The target is a copper(I)-binding protein from Sphingomonas.

Target sequence: MMKRLVPLALLLVAACSGRSGLDVVSVEDAWVRLPAIAGRPGAGYFTLTGGKAPTRLVAVESTSAARIELHESMGAGGMAGMSGMRPLTQVNVPPGAPVPFRPGGNHAMIFGIKPEVQPGGRMPLSFRFADGSRVEAEAQVIGAGDPAP

Starting binder sequence: SLEKVLKKQLKKVLPGSKNLDKIAEALVELIEGMGKDDEEKQYEAVKKIVKYAGVKDINKFAEKLAKRLEKAGISEYLTNMMLNKILFAYRQ

In silico complex, binder last:
């Protein structure tokens, strides 16, 4: 019973810092798979969770990469990988709902990853939303052959 | 068919190979396994690719294959995922 009052204290702290989570969009479980061949793009994954109001993710950026593109899932047909990868210029984030970016689904392609980004390290990601807000995350970096986190 | 397209590209990478049909079929199996998120099918497919390609320099094979796949219209994302699987299965 005492343990449930601790979340209320965390809400108070989050309100002071915007850490309530449910009031604003959040980004969780961010990770990056490095390419097997240097110079090719990496893949980025994460989960967006909407706050009280709907929003849209409009860009993902990193000081450790040249460019990040968001892409739609491969689809169910198998052959969609040949023609079905569409760029996403924005991602709708409904209130309170998770929007996953996972292998085989929606994903980020990360171009020009700096050489200091190595397996076991972290890569900063900045998520820019349509209202001008940003959410910062430190993505876990794994090698091309490592198991997904 | 995708298999026929892949076989034409594979002939440019491994012109002397007698296993082009088998490698092309395994590449289709890999793509299908990735689309269905079927890890076991992916693993079995890449084992076949490594076995039938039989190359000494898997990195050169993978780089040449990647360029041919992309010229054939396979997305860069899918190509990178396929290369990741092939290269790390080869090293097992």
């Amino acid at each position: 019973m005492m343990k449930r009052l601790v979340p209320l204290a965390l809400l108070l702290v989050a309100a002071c810092s915007g850490r309530s989570g449910l009031d604003v969009v959040s980004v969780e479980d961010a990770w990056v798979r490095l390419p097997a061949i240097a110079g090719r793009p990496g893949a980025g994954y994460f989960t967006l969770t909407g706050g009280k109001a709907p929003t849209r993710l409009v860009a993902v950026e990193s000081t450790s990469a040249a460019r990040i593109e968001l892409h739609e899932s491969m689809g169910a047909g198998g052959m969609a990988g040949m023609s079905g990868m569409r760029p996403l210029t924005q991602v709708n984030v409904p209130p309170g709902a998770p929007v996953p970016f996972r292998p085989g689904g929606n994903h980020a392609m990360i171009f020009g990853i700096k050489p200091e980004v190595q397996p076991g390290g972290r890569m900063p990601l900045s998520f820019r939303f349509a209202d001008g807000s940003r959410v910062e995350a430190e993505a876990q970096v794994i090698g091309a052959g490592d198991p997904a986190p | 068919s995708l298999e026929k397209v892949l076989k034409k590209q594979l002939k440019k990478v491994l012109p002397g190979s007698k296993n082009l049909d088998k490698i092309a079929e395994a590449l289709v199996e890999l793509i299908e396994g990735m689309g269905k998120d079927d890890e076991e099918k992916q693993y079995e497919a890449v084992k076949k690719i490594v076995k039938y390609a039989g190359v000494k320099d898997i990195n050169k094979f993978a780089e040449k294959l990647a360029k041919r796949l992309e010229k054939a219209g396979i997305s860069e994302y899918l190509t990178n995922m396929m290369l990741n699987k092939i290269l790390f299965a080869y090293r097992q």

All structures and binding outcomes described here are computed rather than measured.

With p.Glu70Asp/p.Asn84Ala installed, the binder is predicted to be far inferior to the parent sequence, meaning the best design so far. In the parent, Glu70 on helix 4 forms a salt bridge with target Arg40, while Asn84 on helix 5 hydrogen-bonds to the backbone of target Ala36 and rests against target Ala144. The variant cannot be placed reliably on the target. One swap shortens an acid and the other removes an amide, but this comparison cannot separate their effects.

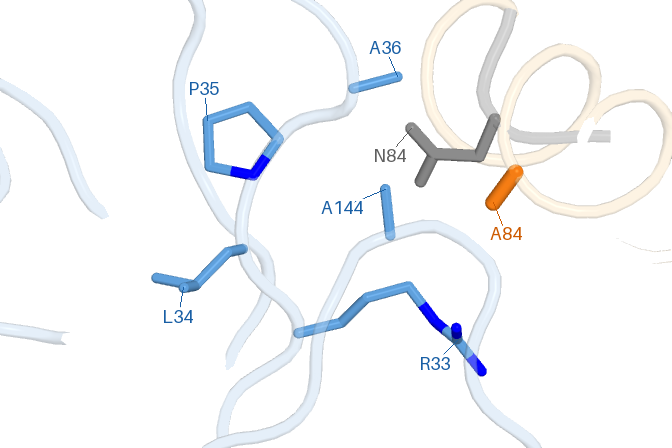
The p.Asn84Ala swap, with the old side chain in gray, the new one in orange, and target residues including Arg33, Ala36 and Ala144 in blue. Throughout, dashed lines are the polar contacts of just the one model drawn; a bond that most other predictions lack is treated as absent in the text.

For p.Glu70Gln/p.Tyr77Asn, the computed call is far worse. Binder Tyr77, on helix 5, normally hydrogen-bonds to target Tyr45 and lies against target His107 and Met109. The variant has no dependable bound structure, plausibly because it gives up both this aromatic ring and the negative charge facing target Arg40.

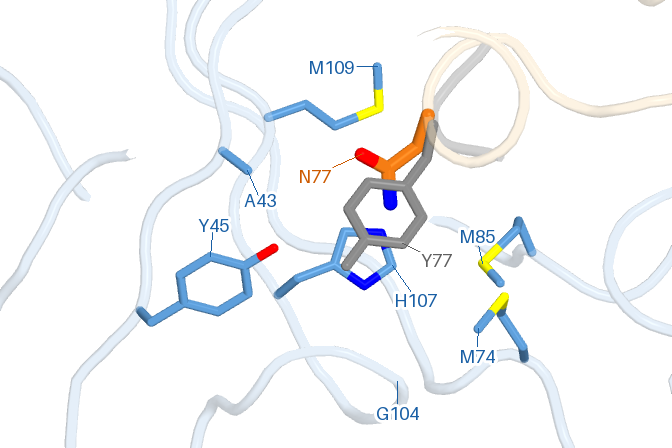
The p.Tyr77Asn swap, overlaid on the parent's pose, with target Tyr45, His107 and Met109.

Once p.Asn84Ser/p.Tyr90Trp is in the sequence, affinity is expected to be lower. Binder Ser84 still meets target Ala144 but loses the hydrogen bond to target Ala36, and binder position 90 makes no lasting contact with either ring. A salt bridge appears between binder Arg91 and target Asp146 without making up the difference. The lost hydrogen bond is a likely, though not isolated, cause.

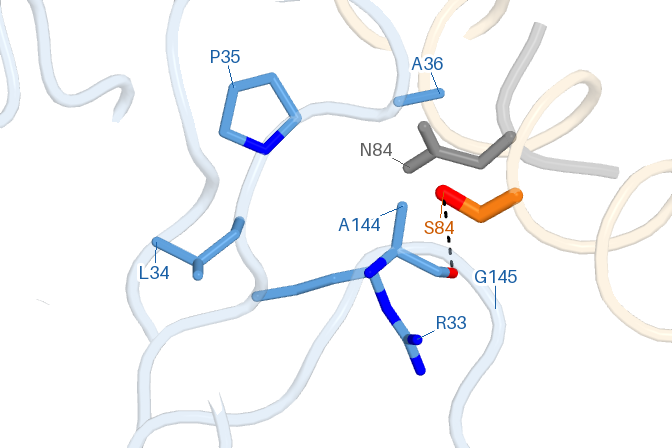
The p.Asn84Ser swap beside target Arg33, Ala36 and Ala144.

The p.Ala62Leu/p.Arg91Gln variant is flagged as probably tighter in the prediction, and it becomes the parent sequence. Binder Leu62 grazes target Ala36 as well as Ile37, which alanine already brushed, and binder Gln91 just reaches target Gly145, whereas arginine had no steady partner.

Elsewhere, binder Asn84 gains contact with target Arg33, and binder Leu87 with target Gly145. The backbone hydrogen bond of binder Ser75 moves from target Gly81 to Met82, and binder Asn80 loses its packing against target Arg40. The benefit may come from this resettling, and neither swap can be credited alone.

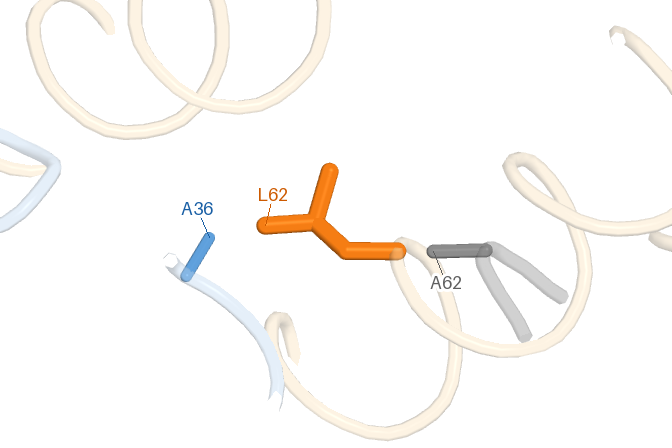
The p.Ala62Leu swap near target Ala36.

In terms of modelled binding, p.Gly73Trp makes the binder inferior to the parent sequence. This loop position only skims target Met82 and Ser83 with either residue, so the contacts do not explain the loss. Glycine may permit a loop conformation that tryptophan disfavors.

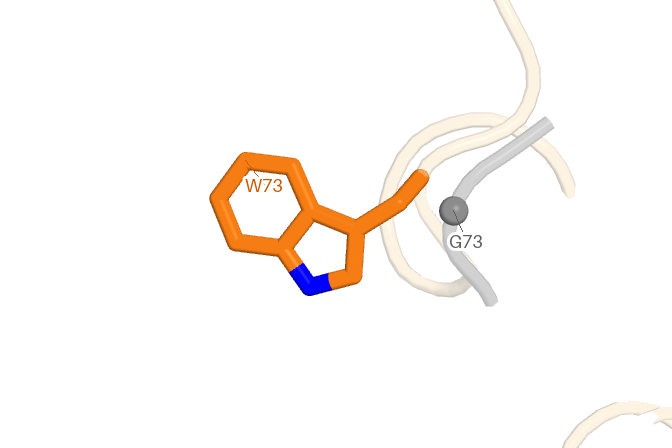
The p.Gly73Trp swap, with no target residue close enough to be drawn.

For the p.Glu70Asp/p.Tyr77Phe variant, the predicted verdict is an impaired binder. Binder Phe77 keeps the ring against target Met85 and His107 and adds Met109, but it lacks the hydroxyl that bonded to target Tyr45. Binder Asp70 does not hold the salt bridge to target Arg40 here, although binder Asn80 regains packing against that arginine. The added packing apparently cannot replace the lost polar interactions.

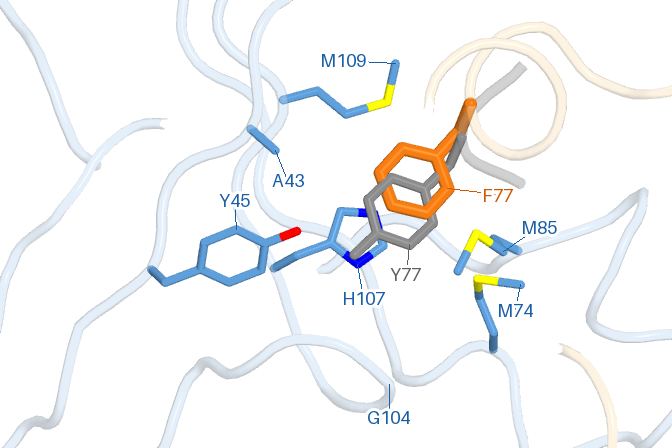
The p.Tyr77Phe swap among target Tyr45, Met85, His107 and Met109.

With p.Ile31Thr/p.Ala66Glu installed, the binder is expected to prove far inferior. In the parent sequence, Ile31 on helix 2 lightly touches target Met79, and Ala66 on helix 4 sits at the edge of target Ile37 and Arg40. No reliable complex emerges for the variant. Glutamate might crowd this spot despite the nearby positive charge, or threonine might weaken the binder's hydrophobic packing.

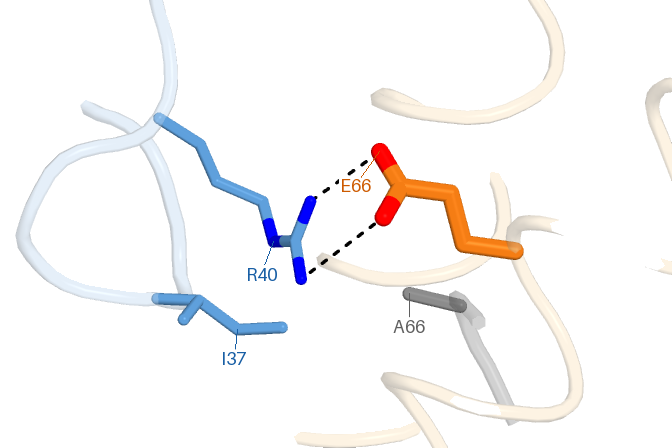
The p.Ala66Glu swap beside target Ile37 and Arg40.

The computed call on p.Glu76Asp/p.Phe88Leu is much worse. Both positions lie on binder helix 5, where Glu76 rests against target Pro41 and Met109, and Phe88 against target Gly145. The variant's placement is too uncertain to assign contacts. A shorter acid may fail to reach its partners, and leucine may cover a glycine less well than a flat ring does.

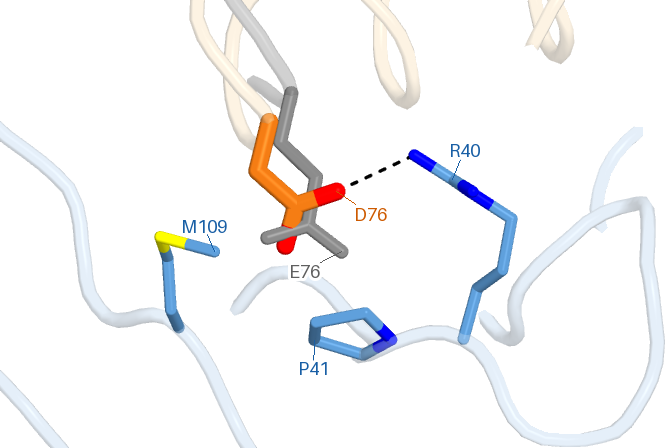
The p.Glu76Asp swap with target Arg40, Pro41 and Met109.

Once p.Glu63Trp/p.Asn84His is introduced, predicted affinity falls. Binder Trp63 lies against target Ile37 as glutamate did, and binder His84 keeps asparagine's contacts with target Arg33 and Ala144. Both side chains are bulkier, but the unchanged partners leave the decline unexplained.

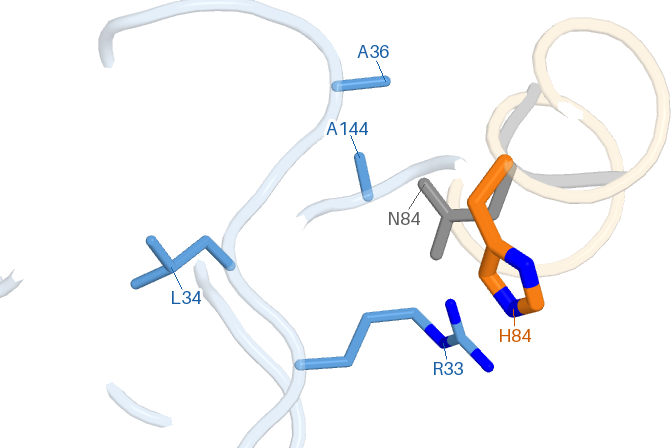
The p.Asn84His swap near target Arg33, Ala36 and Ala144.

The prediction flags p.Glu70Gly as probably far looser than the parent sequence. Glycine abolishes the salt bridge to target Arg40, and a new contact between binder Leu78 and target Gly81 does not compensate. This lone swap shows that position 70 matters, presumably through its charge, although glycine may also destabilize helix 4.

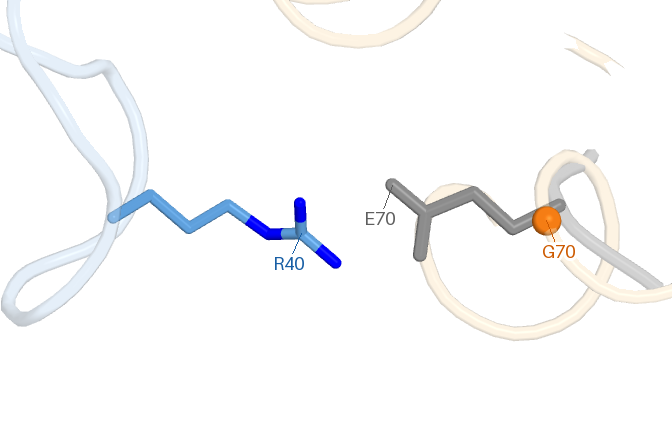
The p.Glu70Gly swap opposite target Arg40.

As modelled, p.Glu76Asp/p.Asn80Trp leaves the binder far inferior to the parent sequence. The parent's Asn80 hydrogen-bonds to target Arg40, one helical turn from where its Glu76 meets target Pro41 and Met109. The variant finds no convincing position on the target. Tryptophan may be too large for this polar site, but p.Glu76Asp has now appeared in two large losses and could contribute to both.

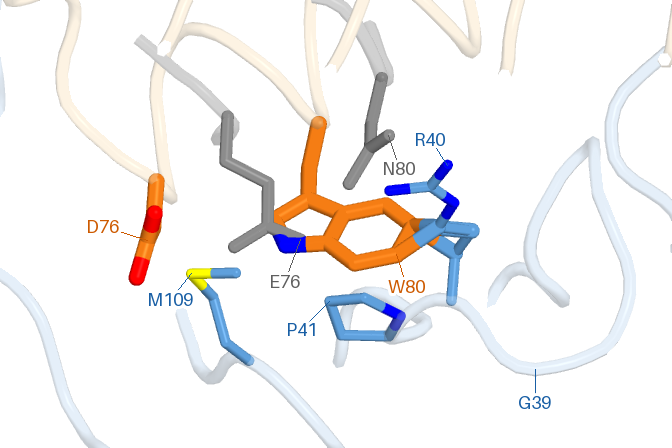
The p.Glu76Asp/p.Asn80Trp swaps beside target Arg40, Pro41 and Met109.

For p.Glu70Asp alone, the predicted verdict is an improved binder, and the swap is carried forward. Aspartate keeps the salt bridge to target Arg40, and its shorter side chain may lose less freedom in forming it.

This result recasts the earlier pairs. The p.Glu70Asp/p.Tyr77Phe variant differs from this one only by the tyrosine hydroxyl, so its decline traces to p.Tyr77Phe. Suspicion in p.Glu70Asp/p.Asn84Ala likewise shifts to the alanine, though less firmly because that variant has a different parent.

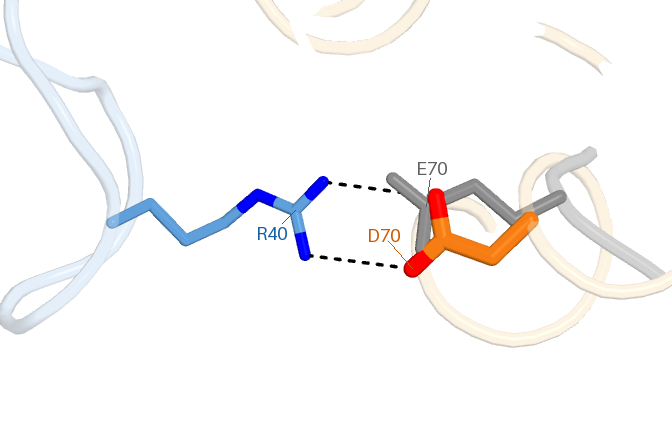
The p.Glu70Asp swap opposite target Arg40.

With p.Glu63Arg installed, the binder is predicted to be about equivalent, so the parent sequence stands. Arginine leans on target Ile37 just as glutamate does. Tolerance of a reversed charge suggests that this contact uses the aliphatic stem common to both side chains.

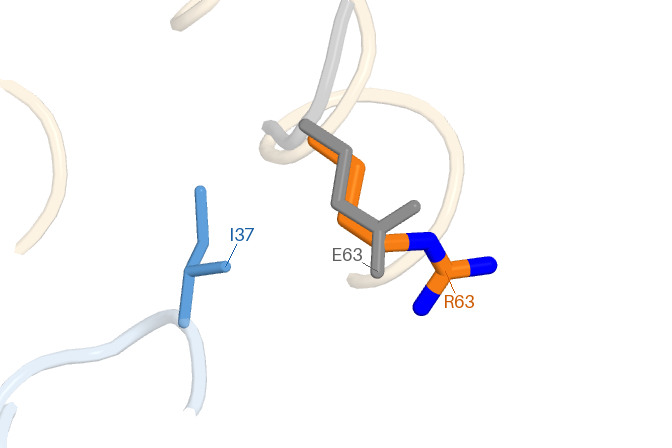
The p.Glu63Arg swap next to target Ile37.

For p.Ser1Asp/p.Met81Arg, the computed call is better, and both swaps enter the parent sequence. Binder position 1 has no persistent target contact before or after, and binder Arg81 on helix 5 lies against target Pro103 as methionine did. The contacts do not account for the gain, and either swap could be responsible.

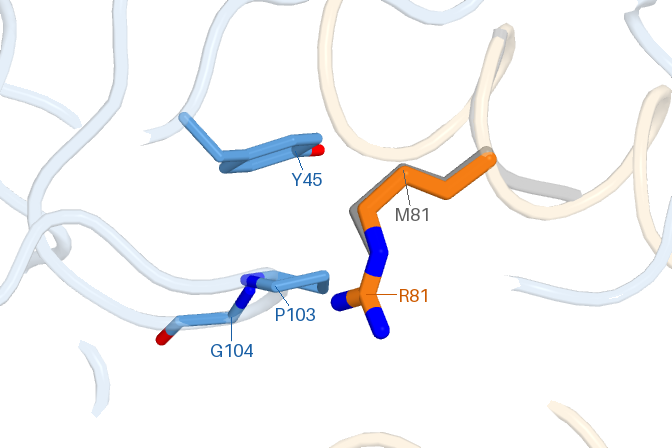
The p.Met81Arg swap with target Tyr45, Pro103 and Gly104.

Once p.Glu40Asp is in the sequence, expected affinity is essentially unchanged, and the swap is not kept. Neither acid at this position on binder helix 3 steadily engages the target. Binder Ile74 gains contact with target Met82 while binder Ser75 loses contact with target Ser83, with no evident net effect.

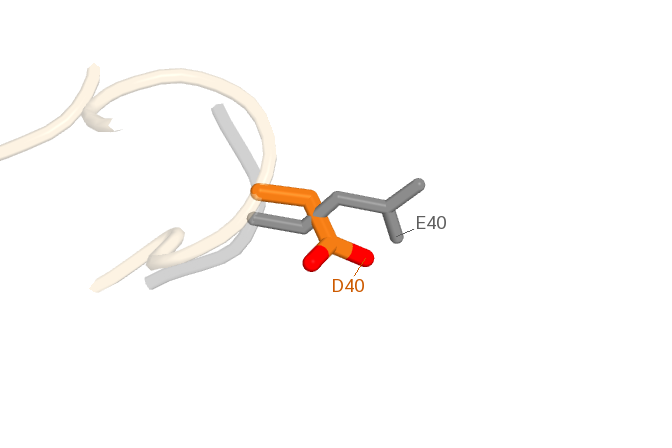
The p.Glu40Asp swap, with no target residue near enough to be shown.

The best design overall carries p.Ser1Asp/p.Ala62Leu/p.Glu70Asp/p.Met81Arg/p.Arg91Gln. It is predicted to bind far better than the starting design, and its interface is modelled with confidence.

Final binder sequence: DLEKVLKKQLKKVLPGSKNLDKIAEALVELIEGMGKDDEEKQYEAVKKIVKYAGVKDINKFLEKLAKRLDKAGISEYLTNRMLNKILFAYQQ

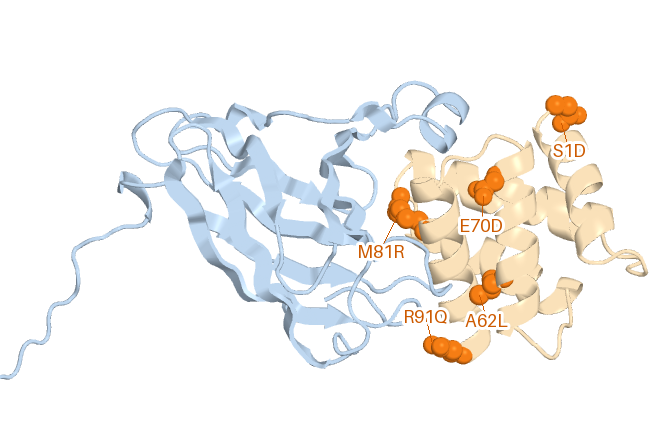
The whole final complex, with the target in pale blue, the binder in pale orange, and side chains that differ from the start as orange spheres.

The predictions favor a binder that presents helix 5 to this target, supported by helix 4. The clearest preferences are at binder positions 70 and 77. Position 70 calls for an acid facing target Arg40, with aspartate preferred to glutamate. Position 77 calls for tyrosine, which hydrogen-bonds to target Tyr45 and the backbone of target Gly104 while its ring lies against target Met85, His107 and Met109.

Evidence for the rest of helix 5 comes from paired swaps and is less certain. It favors compact amides at binder positions 80 and 84, the first bonding to target Arg40 and the Pro41 backbone, the second fitting against target Arg33 and Ala144. It also supports keeping binder Glu76 against target Pro41 and Met109, and binder Phe88 over target Gly145 and Pro147. Binder Arg81 and Gln91 each arrive in a favorable pair, and in the final design Gln91 bonds to the backbone of target Gly145. Hydrophobic side chains complete the interface, with binder Leu2, Ile31, Leu83 and Leu87 meeting target Met82, Met79, Ile37 and Ala144, respectively. Binder position 63 accepts a long side chain of either charge.

Within the binder, the predictions argue against glycine at position 70, tryptophan at loop position 73, and loss of the hydroxyl at position 77. More tentatively, they disfavor replacing Asn84, shortening Glu76, shrinking Phe88, making Ile31 polar, or placing glutamate at position 66 or tryptophan at position 80.